# A nanobody at the helix and strand of an Amylibacter protein

Let us begin with a lysine. It sat on a helix of our target, the UPF0102 protein BFP76_01445 from Amylibacter, between a patch of small residues and a beta strand, offering both a positive charge and a hydrocarbon stem. Every structure and binding outcome here was computed, and none was measured.

The target sequence: MNASQNYHAGQIAEEIVAQKYVAAGFDVISKRYRRREGEIDLVLGHKDKLYFVEVKKSSSFDKAAERINLHQISRIKNAAMRFLVDTGRKLETEMRFDAALVNGVGQVKVIANAF

The starting nanobody: EVQLQASGGGLVQPGGSLRLSCAASGITVSDAVMSWYRQAPGKQREVVATIQEDGRTRYQDSVEGRFTISRDMAKNTVYLQMNSLKPEDTAVYFCNAWELGPVAYDYWGQGTQVTVSS

The predicted pose of the binder on its target:
Amino acid sequence: MNASQNYHAGQIAEEIVAQKYVAAGFDVISKRYRRREGEIDLVLGHKDKLYFVEVKKSSSFDKAAERINLHQISRIKNAAMRFLVDTGRKLETEMRFDAALVNGVGQVKVIANAF
Amino acid sequence: EVQLQASGGGLVQPGGSLRLSCAASGITVSDAVMSWYRQAPGKQREVVATIQEDGRTRYQDSVEGRFTISRDMAKNTVYLQMNSLKPEDTAVYFCNAWELGPVAYDYWGQGTQVTVSS
């Protein structure tokens, strides 16, 4: 076991990922945003741009990636549009959609513009 | 292979100072988001200070004004200068590199123990 990383084992994957983005200078705007149209695990802001992040955890990055599917992608994009409306933001707001993968020891792999 | 070697921990009295060092190889410190994390016994690991690729810094509220993150490009090393240390700063401190790109991946160094006790 990797001693420096075992202490992440009890953390919720979304918290691990949020901390990474915060460390990189991002602001957390919303967690677990849910509407009829869909749901988003994390909404983050950086330099007037919005980042919508889907978080998947499994024993490995490959297994975590297998849990992302087209239905979820559609729901994330629908929820993002609703988020703009709900928060009074312009429809032209710059958005990025990331997939954040967390493995069994709490390491994080982020695929930018994943969908 | 990316390696991060953290050092500089130790025992210090309240009000004292320590400087932590994180020597990097396999990665250039200006090409990554470099951070110091800490983990106290029984607590979750938390980010303490970050220096971004462009040199901007961010600090946890409890350490702002007391801790300074910096880097030396010639030595490919990141530092955490910790001043006015308090018992609540006692923790294992870890260096982290978050290499940005189309696929971002993190790298961790071994921890270095900081103990603040009278």
């Amino acid at each position: 076991m990797n001693a420096s990383q075992n202490y992440h084992a009890g953390q919720i994957a979304e918290e691990i990922v949020a901390q990474k983005y915060v460390a990189a200078g991002f602001d957390v705007i919303s967690k677990r945003y849910r509407r009829r149209e869909g749901e988003i695990d994390l909404v983050l802001g950086h330099k007037d741009k919005l980042y919508f992040v889907e978080v998947k955890k499994s024993s490995s990055f490959d297994k975590a990636a297998e849990r992302i599917n087209l239905h979820q992608i559609s729901r994330i994009k629908n929820a993002a549009m609703r988020f703009l409306v709900d928060t009074g933001r312009k429809l032209e707001t710059e958005m990025r959609f990331d997939a954040a993968l967390v493995n069994g020891v709490g390491q994080v792999k982020v695929i930018a513009n994943a969908f | 292979e990316v390696q991060l070697q953290a050092s500089g921990g130790g025992l210090v009295q309240p009000g004292g100072s320590l400087r932590l060092s994180c020597a990097a190889s396999g990665i250039t410190v200006s090409d990554a988001v470099m951070s110091w994390y800490r983990q106290a016994p029984g607590k979750q690991r938390e980010v303490v200070a970050t220096i971004q690729e462009d040199g901007r810094t961010r600090y946890q509220d409890s350490v702002e004004g007391r801790f300074t993150i910096s880097r030396d490009m010639a030595k490919n090393t990141v530092y955490l200068q910790m001043n006015s240390l308090k018992p609540e700063d006692t923790a294992v401190y870890f260096c982290n590199a978050w290499e940005l790109g189309p696929v971002a991946y993190d790298y961790w160094g071994q921890g270095t123990q900081v103990t603040v006790s009278s």

Numbering runs sequentially along each chain, not by an antibody scheme, which makes our lysine Lys20. In the starting model, two residues from the binder's CDR3 met it: Trp98 lay against it, and Asp106 formed a salt bridge. The same loop followed the target's strand, with binder Pro102 and Ala104 making backbone hydrogen bonds to target Ala112 and Val110. CDR1 and CDR2 covered target Ala23, Ala24 and Gly25 at the helix end, while the framework reached target Gln11 and Gln19.

A script chose the swaps. Each design was built on, and compared with, the best one so far, which we will call the parent sequence.

## Q52R + Y105M

The Q52R + Y105M variant's predicted affinity for the target increased. In CDR2, Gln52 had only grazed the helix end, whereas Arg52 rested against target Ala24 and Gly25. In CDR3, Met105 kept the tyrosine's contact with target Phe61 but lost Lys109. Among other shifts, binder Asn96 gained a hydrogen bond to target Lys20. Neither swap could be credited alone, and both entered the parent sequence.

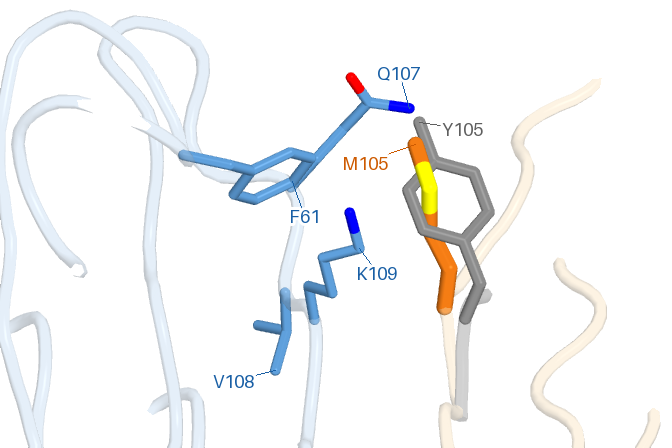
Y105M, with the old side chain in gray, the new one in orange, and target Phe61, Gln107, Val108 and Lys109 in blue. Throughout, dashed lines are the polar contacts of just the one model drawn; the discussion ignores those that don't recur across predictions.

## A104S

In silico, A104S raised affinity for the target. Alanine and serine at this CDR3 position made the same backbone hydrogen bond with target Val110, so the contacts did not explain the gain. A small hydroxyl may have suited the polar edge of the strand. Ser104 was carried forward.

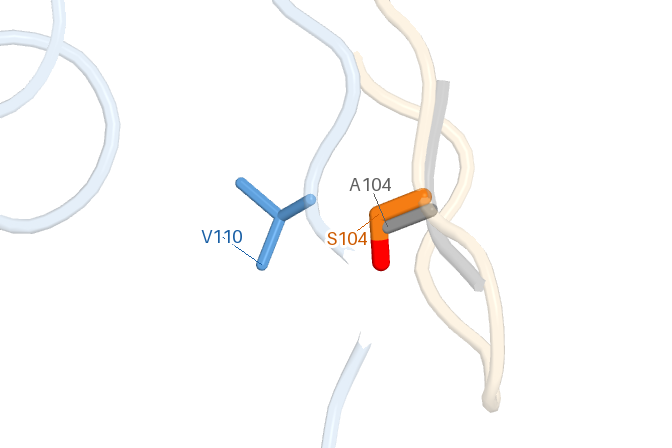
A104S beside target Val110.

## R56S + P102D

When the binder took on R56S + P102D, its predicted engagement with the target was enhanced. Position 56 in CDR2 had no lasting contact before or after, and Asp102 in CDR3 kept proline's backbone bond to target Ala112. Binder Arg52 gained a hydrogen bond to the backbone of target Ala23. Arg56 had lain near target Lys47 in the starting model, so relief of charge repulsion was one possible reason. Both swaps were kept.

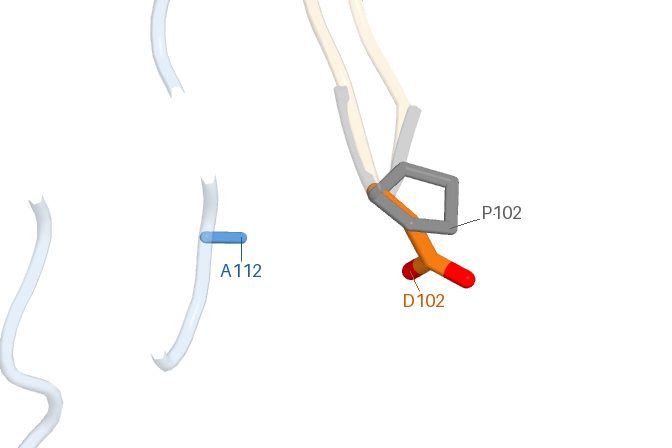
P102D beside target Ala112.

## D106L

The D106L variant's computed affinity fell sharply. In the parent sequence, Asp106 had formed the salt bridge with target Lys20 and hydrogen bonds with target Gln107 and Val108, tying CDR3 to both helix and strand. With leucine, the binder could not be placed reliably. Losing the carboxylate probably undid that tie, and the swap was dropped.

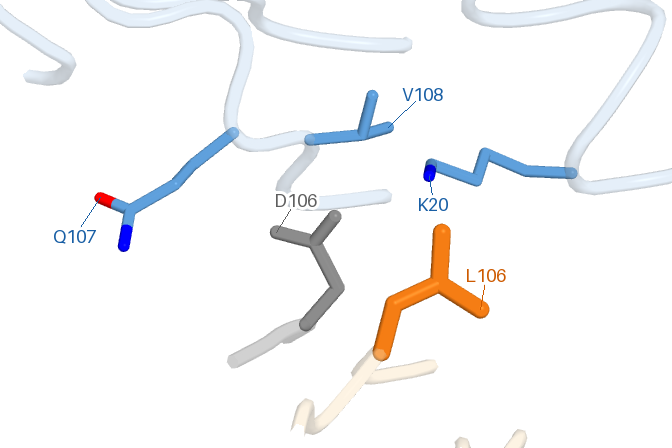
D106L with target Lys20, Gln107 and Val108.

## M105L

In silico, M105L left affinity about where it was. Leucine lay against target Phe61 and Lys109 just as methionine had, suggesting that this CDR3 position cared little about the shape of a hydrophobic side chain. The parent sequence kept Met105.

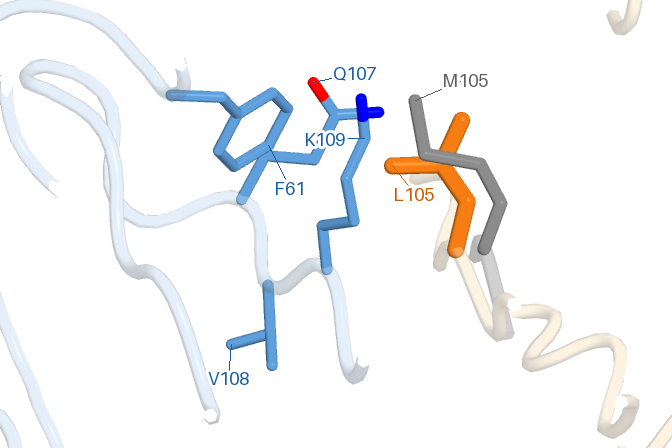
M105L with target Phe61, Gln107, Val108 and Lys109.

## G101P

With G101P, the binder's engagement was predicted to be severely impaired. Gly101 in CDR3 had only brushed target Ala112, yet the proline variant gave no trustworthy bound arrangement. Glycine allows backbone angles that proline forbids, and the loop may have needed them to line up with the strand. Glycine stayed.

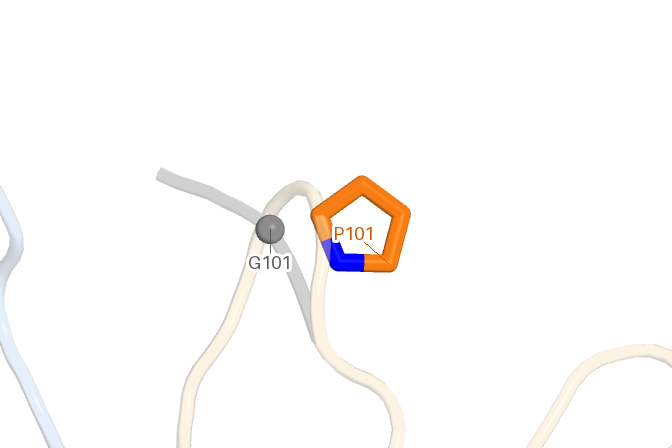
G101P laid onto the parent sequence's pose, with no target residue near enough to draw.

## S104E

The S104E variant's predicted affinity decreased greatly. Glu104 kept the backbone bond to target Val110, leaned on that residue and added a salt bridge with target Arg96. Across the interface, however, binder Val33 and Arg52 lost contacts with target Ala23, and binder Arg58 left target Val22. Accommodating the longer side chain may have loosened the hold on the helix. The swap was discarded.

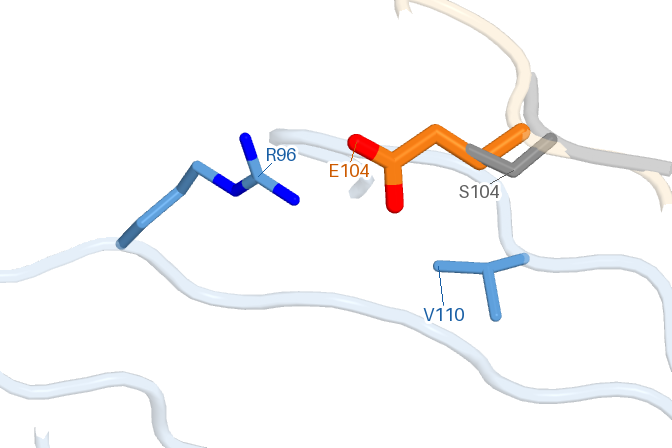
S104E with target Arg96 and Val110.

## R52F + S104E

In silico, R52F + S104E lowered affinity steeply. Binder Arg52 and Ser104 had hydrogen-bonded to the backbones of target Ala23 and Val110, and their replacement left no dependable model of the complex. A phenylalanine side chain cannot make arginine's bond, but S104E had been costly alone, so the share due to R52F was unknown. Neither was kept.

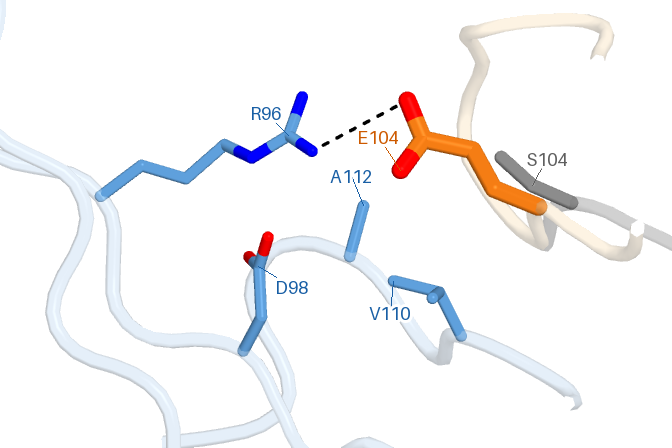
S104E in the double swap, with target Arg96, Asp98, Val110 and Ala112.

## D106N

Once the binder took on D106N, its expected engagement was badly impaired. The links from Asp106 to target Lys20, Gln107 and Val108 gave way to an uncertain placement of the whole binder. Asparagine is about the size of aspartate and still polar, but neutral. Together with the leucine result, this pointed to the negative charge as the property that mattered. Asp106 remained.

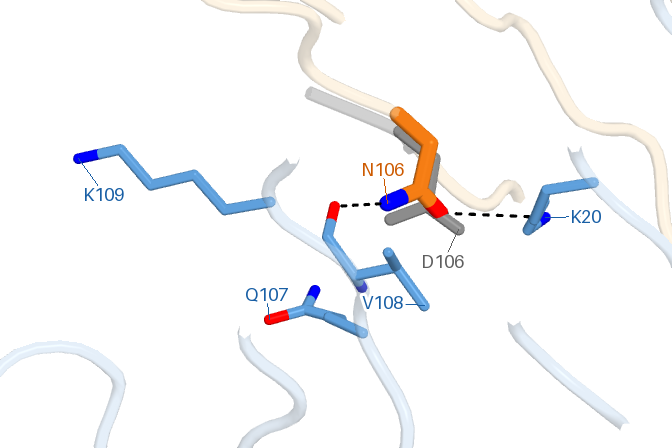
D106N with target Lys20, Gln107, Val108 and Lys109.

## V103I

The V103I variant's modelled affinity was maintained. Both side chains rested on target Lys109 where CDR3 ran along the strand, and the extra carbon apparently neither helped nor crowded it. The parent sequence retained valine.

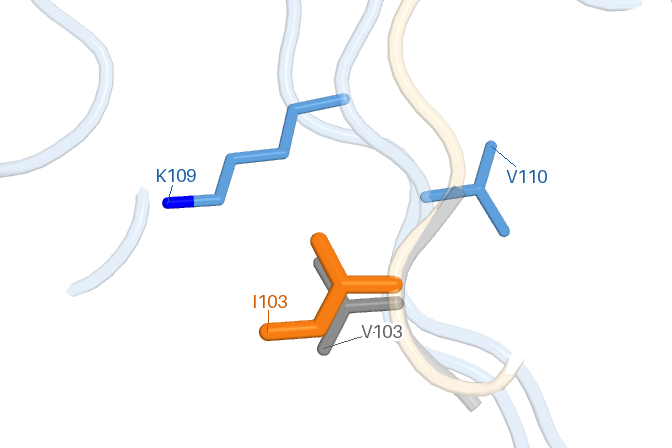
V103I with target Lys109 and Val110.

## D102P

In silico, D102P did not appreciably alter affinity. Restoring the original proline preserved the backbone bond to target Ala112, which evidently formed with either side chain. This design also separated an earlier pair: the gain from R56S + P102D probably owed more to R56S. Asp102 stayed in the parent sequence.

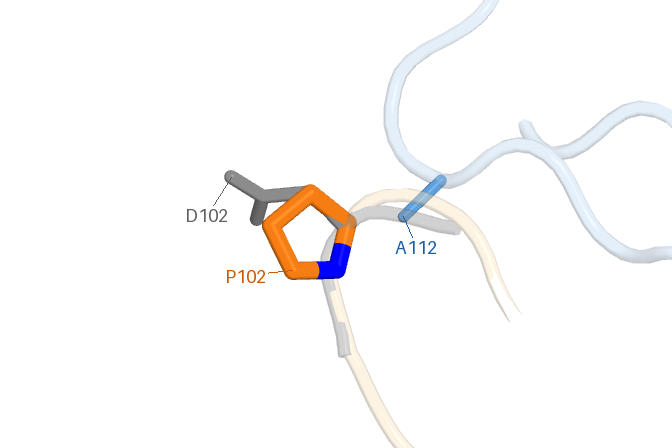
D102P beside target Ala112.

## M105D

When the binder took on M105D, its predicted engagement was enhanced. Met105 had touched target Phe61 and Lys109, while Asp105 held no stable contact at all. Its neighbours changed too. Binder Ser104 gained a hydrogen bond to the backbone of target Val110. Binder Asp106 settled against target Gln107, giving up its packing on Lys20 and its backbone pairing with Val108 but keeping the salt bridge.

Perhaps the loop sat better without a bulky group here, or the acid benefited from the nearby charge of target Lys109. Asp105 joined the parent sequence.

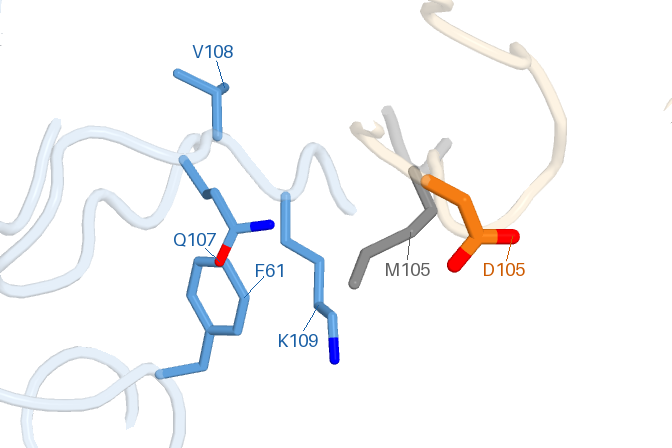
M105D with target Phe61, Gln107, Val108 and Lys109.

## S35Y

The S35Y variant's computed affinity dropped markedly. Ser35 in CDR1 had scarcely reached target Ala23. Tyrosine pressed against target Lys20 and Ala23 and hydrogen-bonded to the lysine's backbone, but the whole binder shifted. Its Val33 lost target Ala23, and its Gln44 lost target Gly10 and Gln11. Although other contacts formed, the ring seemed to act as a wedge, and serine was retained.

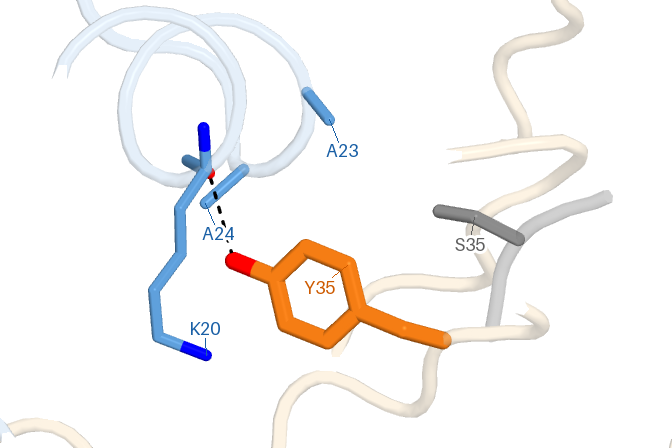
S35Y with target Lys20, Ala23 and Ala24.

## D102P alongside Asp105

In silico, D102P on the updated parent sequence left affinity essentially unchanged. Proline again matched aspartate's backbone bond to target Ala112, so the acid at binder position 105 had apparently created no new preference here. The swap was not adopted.

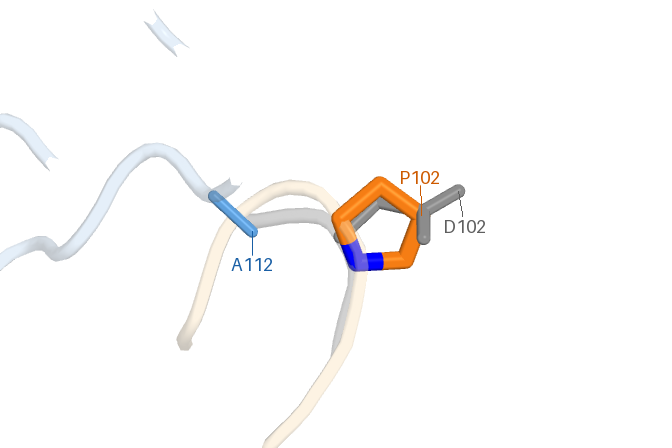
D102P with target Ala112.

## R58Y

With R58Y, the binder's engagement was predicted to be preserved. Either residue at this CDR2 position lay against target Val22, suggesting that an aromatic ring could stand in for arginine's stem. In the framework, Val47 gained contact with target Gln19 while Arg45 lost target Tyr7. The parent sequence kept Arg58.

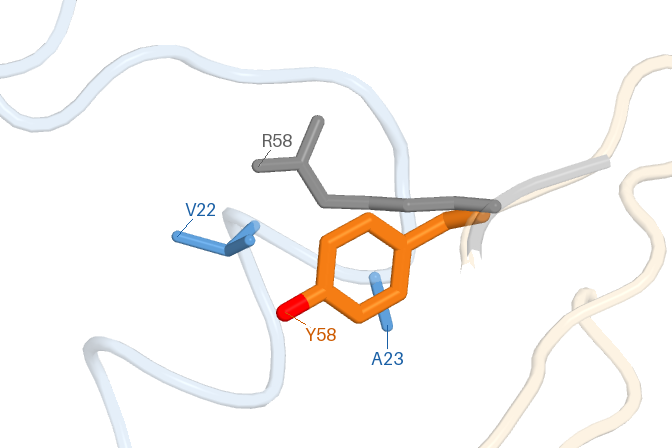
R58Y with target Val22 and Ala23.

## S104Y + D106M

The S104Y + D106M variant's predicted affinity decreased drastically. Binder Ser104 had bonded to target Val110 and binder Asp106 to target Lys20 and the strand, and without them no convincing complex emerged. Losing the charge at 106 may have been enough, judging by the earlier swaps there, though bulk at 104 could have contributed. Both were dropped.

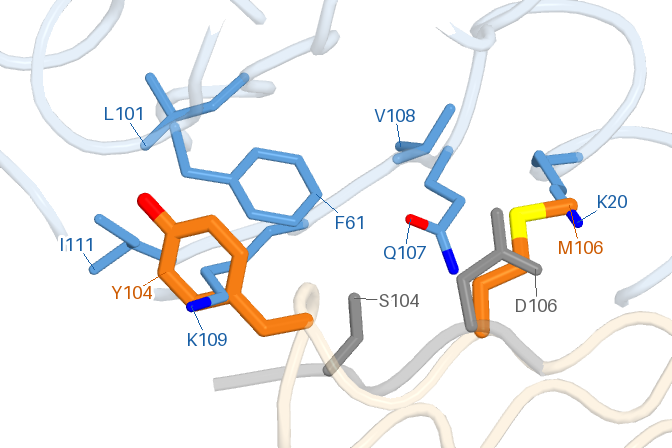
S104Y + D106M laid onto the parent sequence's pose, with target residues including Lys20, Phe61, Gln107, Val108 and Lys109.

## N96H + S104V

In silico, N96H + S104V lowered affinity by a wide margin. In CDR3, Asn96 had hydrogen-bonded to target Lys20 and Ser104 to target Val110, but the variant's position on the target was unresolved. Histidine may have fitted poorly beside the lysine, and valine replaced a hydroxyl with a branched hydrocarbon. The effects could not be separated, and neither swap went forward.

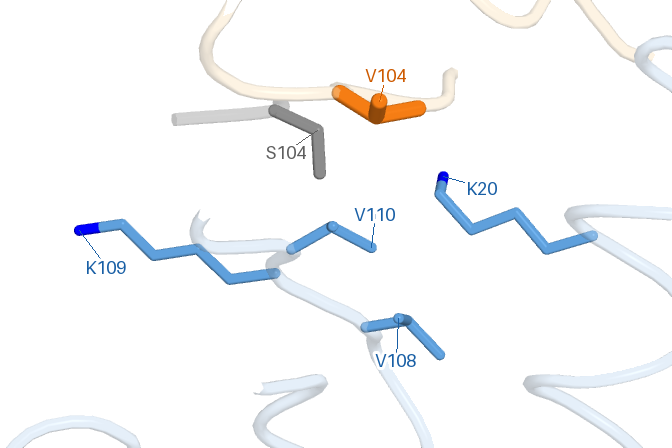
S104V with target Lys20, Val108, Lys109 and Val110.

## L100V

When the binder took on L100V, its modelled engagement was greatly impaired. Leu100 in CDR3 had made only glancing contact with target Ala24, and valine made none that lasted. Binder Asp105 gained a salt bridge with target Lys109, while binder Gln44, Arg45 and Arg52 lost contacts with target Gly10, Tyr7 and Gly25, respectively. The local contacts did not explain so large an effect, though branching near the backbone might have reshaped the loop. Leucine stayed.

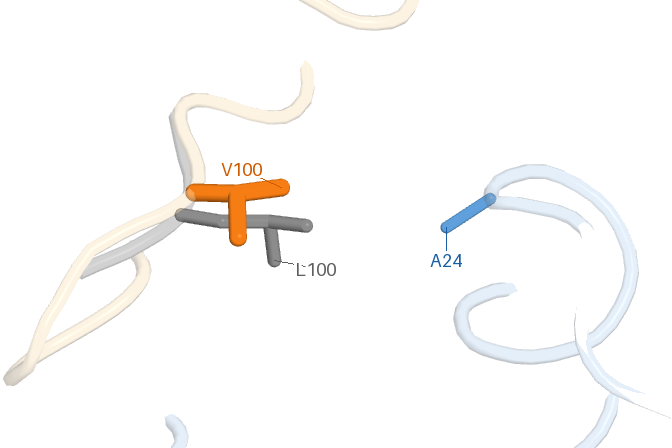
L100V beside target Ala24.

## S35P + R52Y

The S35P + R52Y variant's expected affinity fell far below that of the parent sequence. Binder Ser35 had sat just within reach of target Ala23, and binder Arg52 had bonded to that residue's backbone while covering Ala24 and Gly25. The variant found no credible binding mode. Proline may have disturbed the nanobody's own strand, or tyrosine may have suited the helix end poorly. Both swaps were set aside.

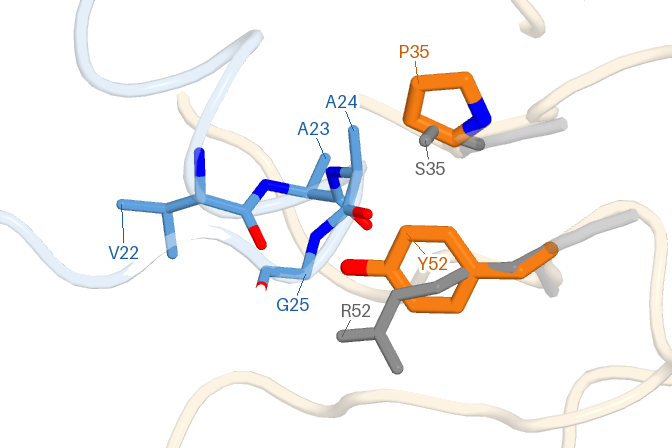
S35P + R52Y laid onto the parent sequence's pose, with target Val22, Ala23, Ala24 and Gly25.

## Q52R + R56S + P102D + A104S + Y105D

The best design overall was the one produced by M105D, with position 105 having passed from tyrosine through methionine to aspartate. It was predicted to bind far better than the starting nanobody, and its interface was modelled with confidence.

Its sequence: EVQLQASGGGLVQPGGSLRLSCAASGITVSDAVMSWYRQAPGKQREVVATIREDGSTRYQDSVEGRFTISRDMAKNTVYLQMNSLKPEDTAVYFCNAWELGDVSDDYWGQGTQVTVSS

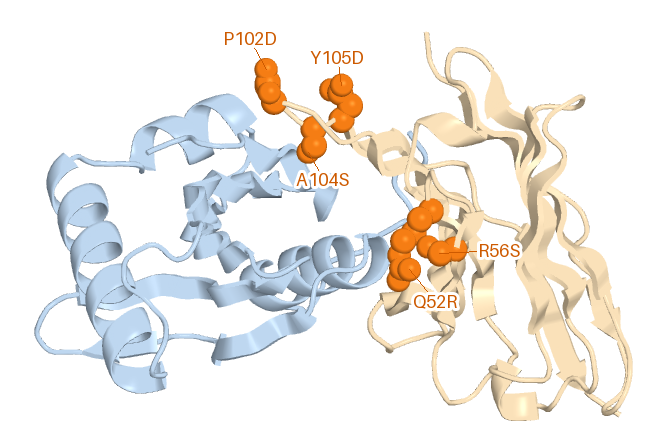
The whole final complex, with the target in pale blue, the binder in pale orange and the side chains that differ from the start as orange spheres.

## What the predictions favored

That brings us back to target Lys20. The predictions favored a binder that surrounded it with an aspartate at 106 for charge, Asn96 for a hydrogen bond and Trp98 for packing. The evidence was strongest for the aspartate, since Asn96 changed only in a pair and Trp98 was never varied.

Along the target's strand, they favored backbone pairing from CDR3 with a small residue at 104, preferably serine. Aspartate did best at 105, despite lacking a steady partner. Position 102 accepted proline or aspartate, and 103 accepted valine or isoleucine.

At the helix end, the favored binder carried Arg52 against target Ala23 through Gly25, although that residue was never tested alone. It had serine at 35, serine in place of the positive charge at 56, and either arginine or tyrosine at 58. Its unchanged framework, including Tyr37, Gln44 and Arg45, held the target's N-terminal loop and Gln19.

The swaps to avoid were those that neutralized binder position 106, enlarged 104, put a bulky ring at 35, or brought valine to 100 or proline to 101. A new salt bridge or hydrogen bond was no guarantee of better predicted binding, and the favored designs kept their hold on helix, strand and loop together.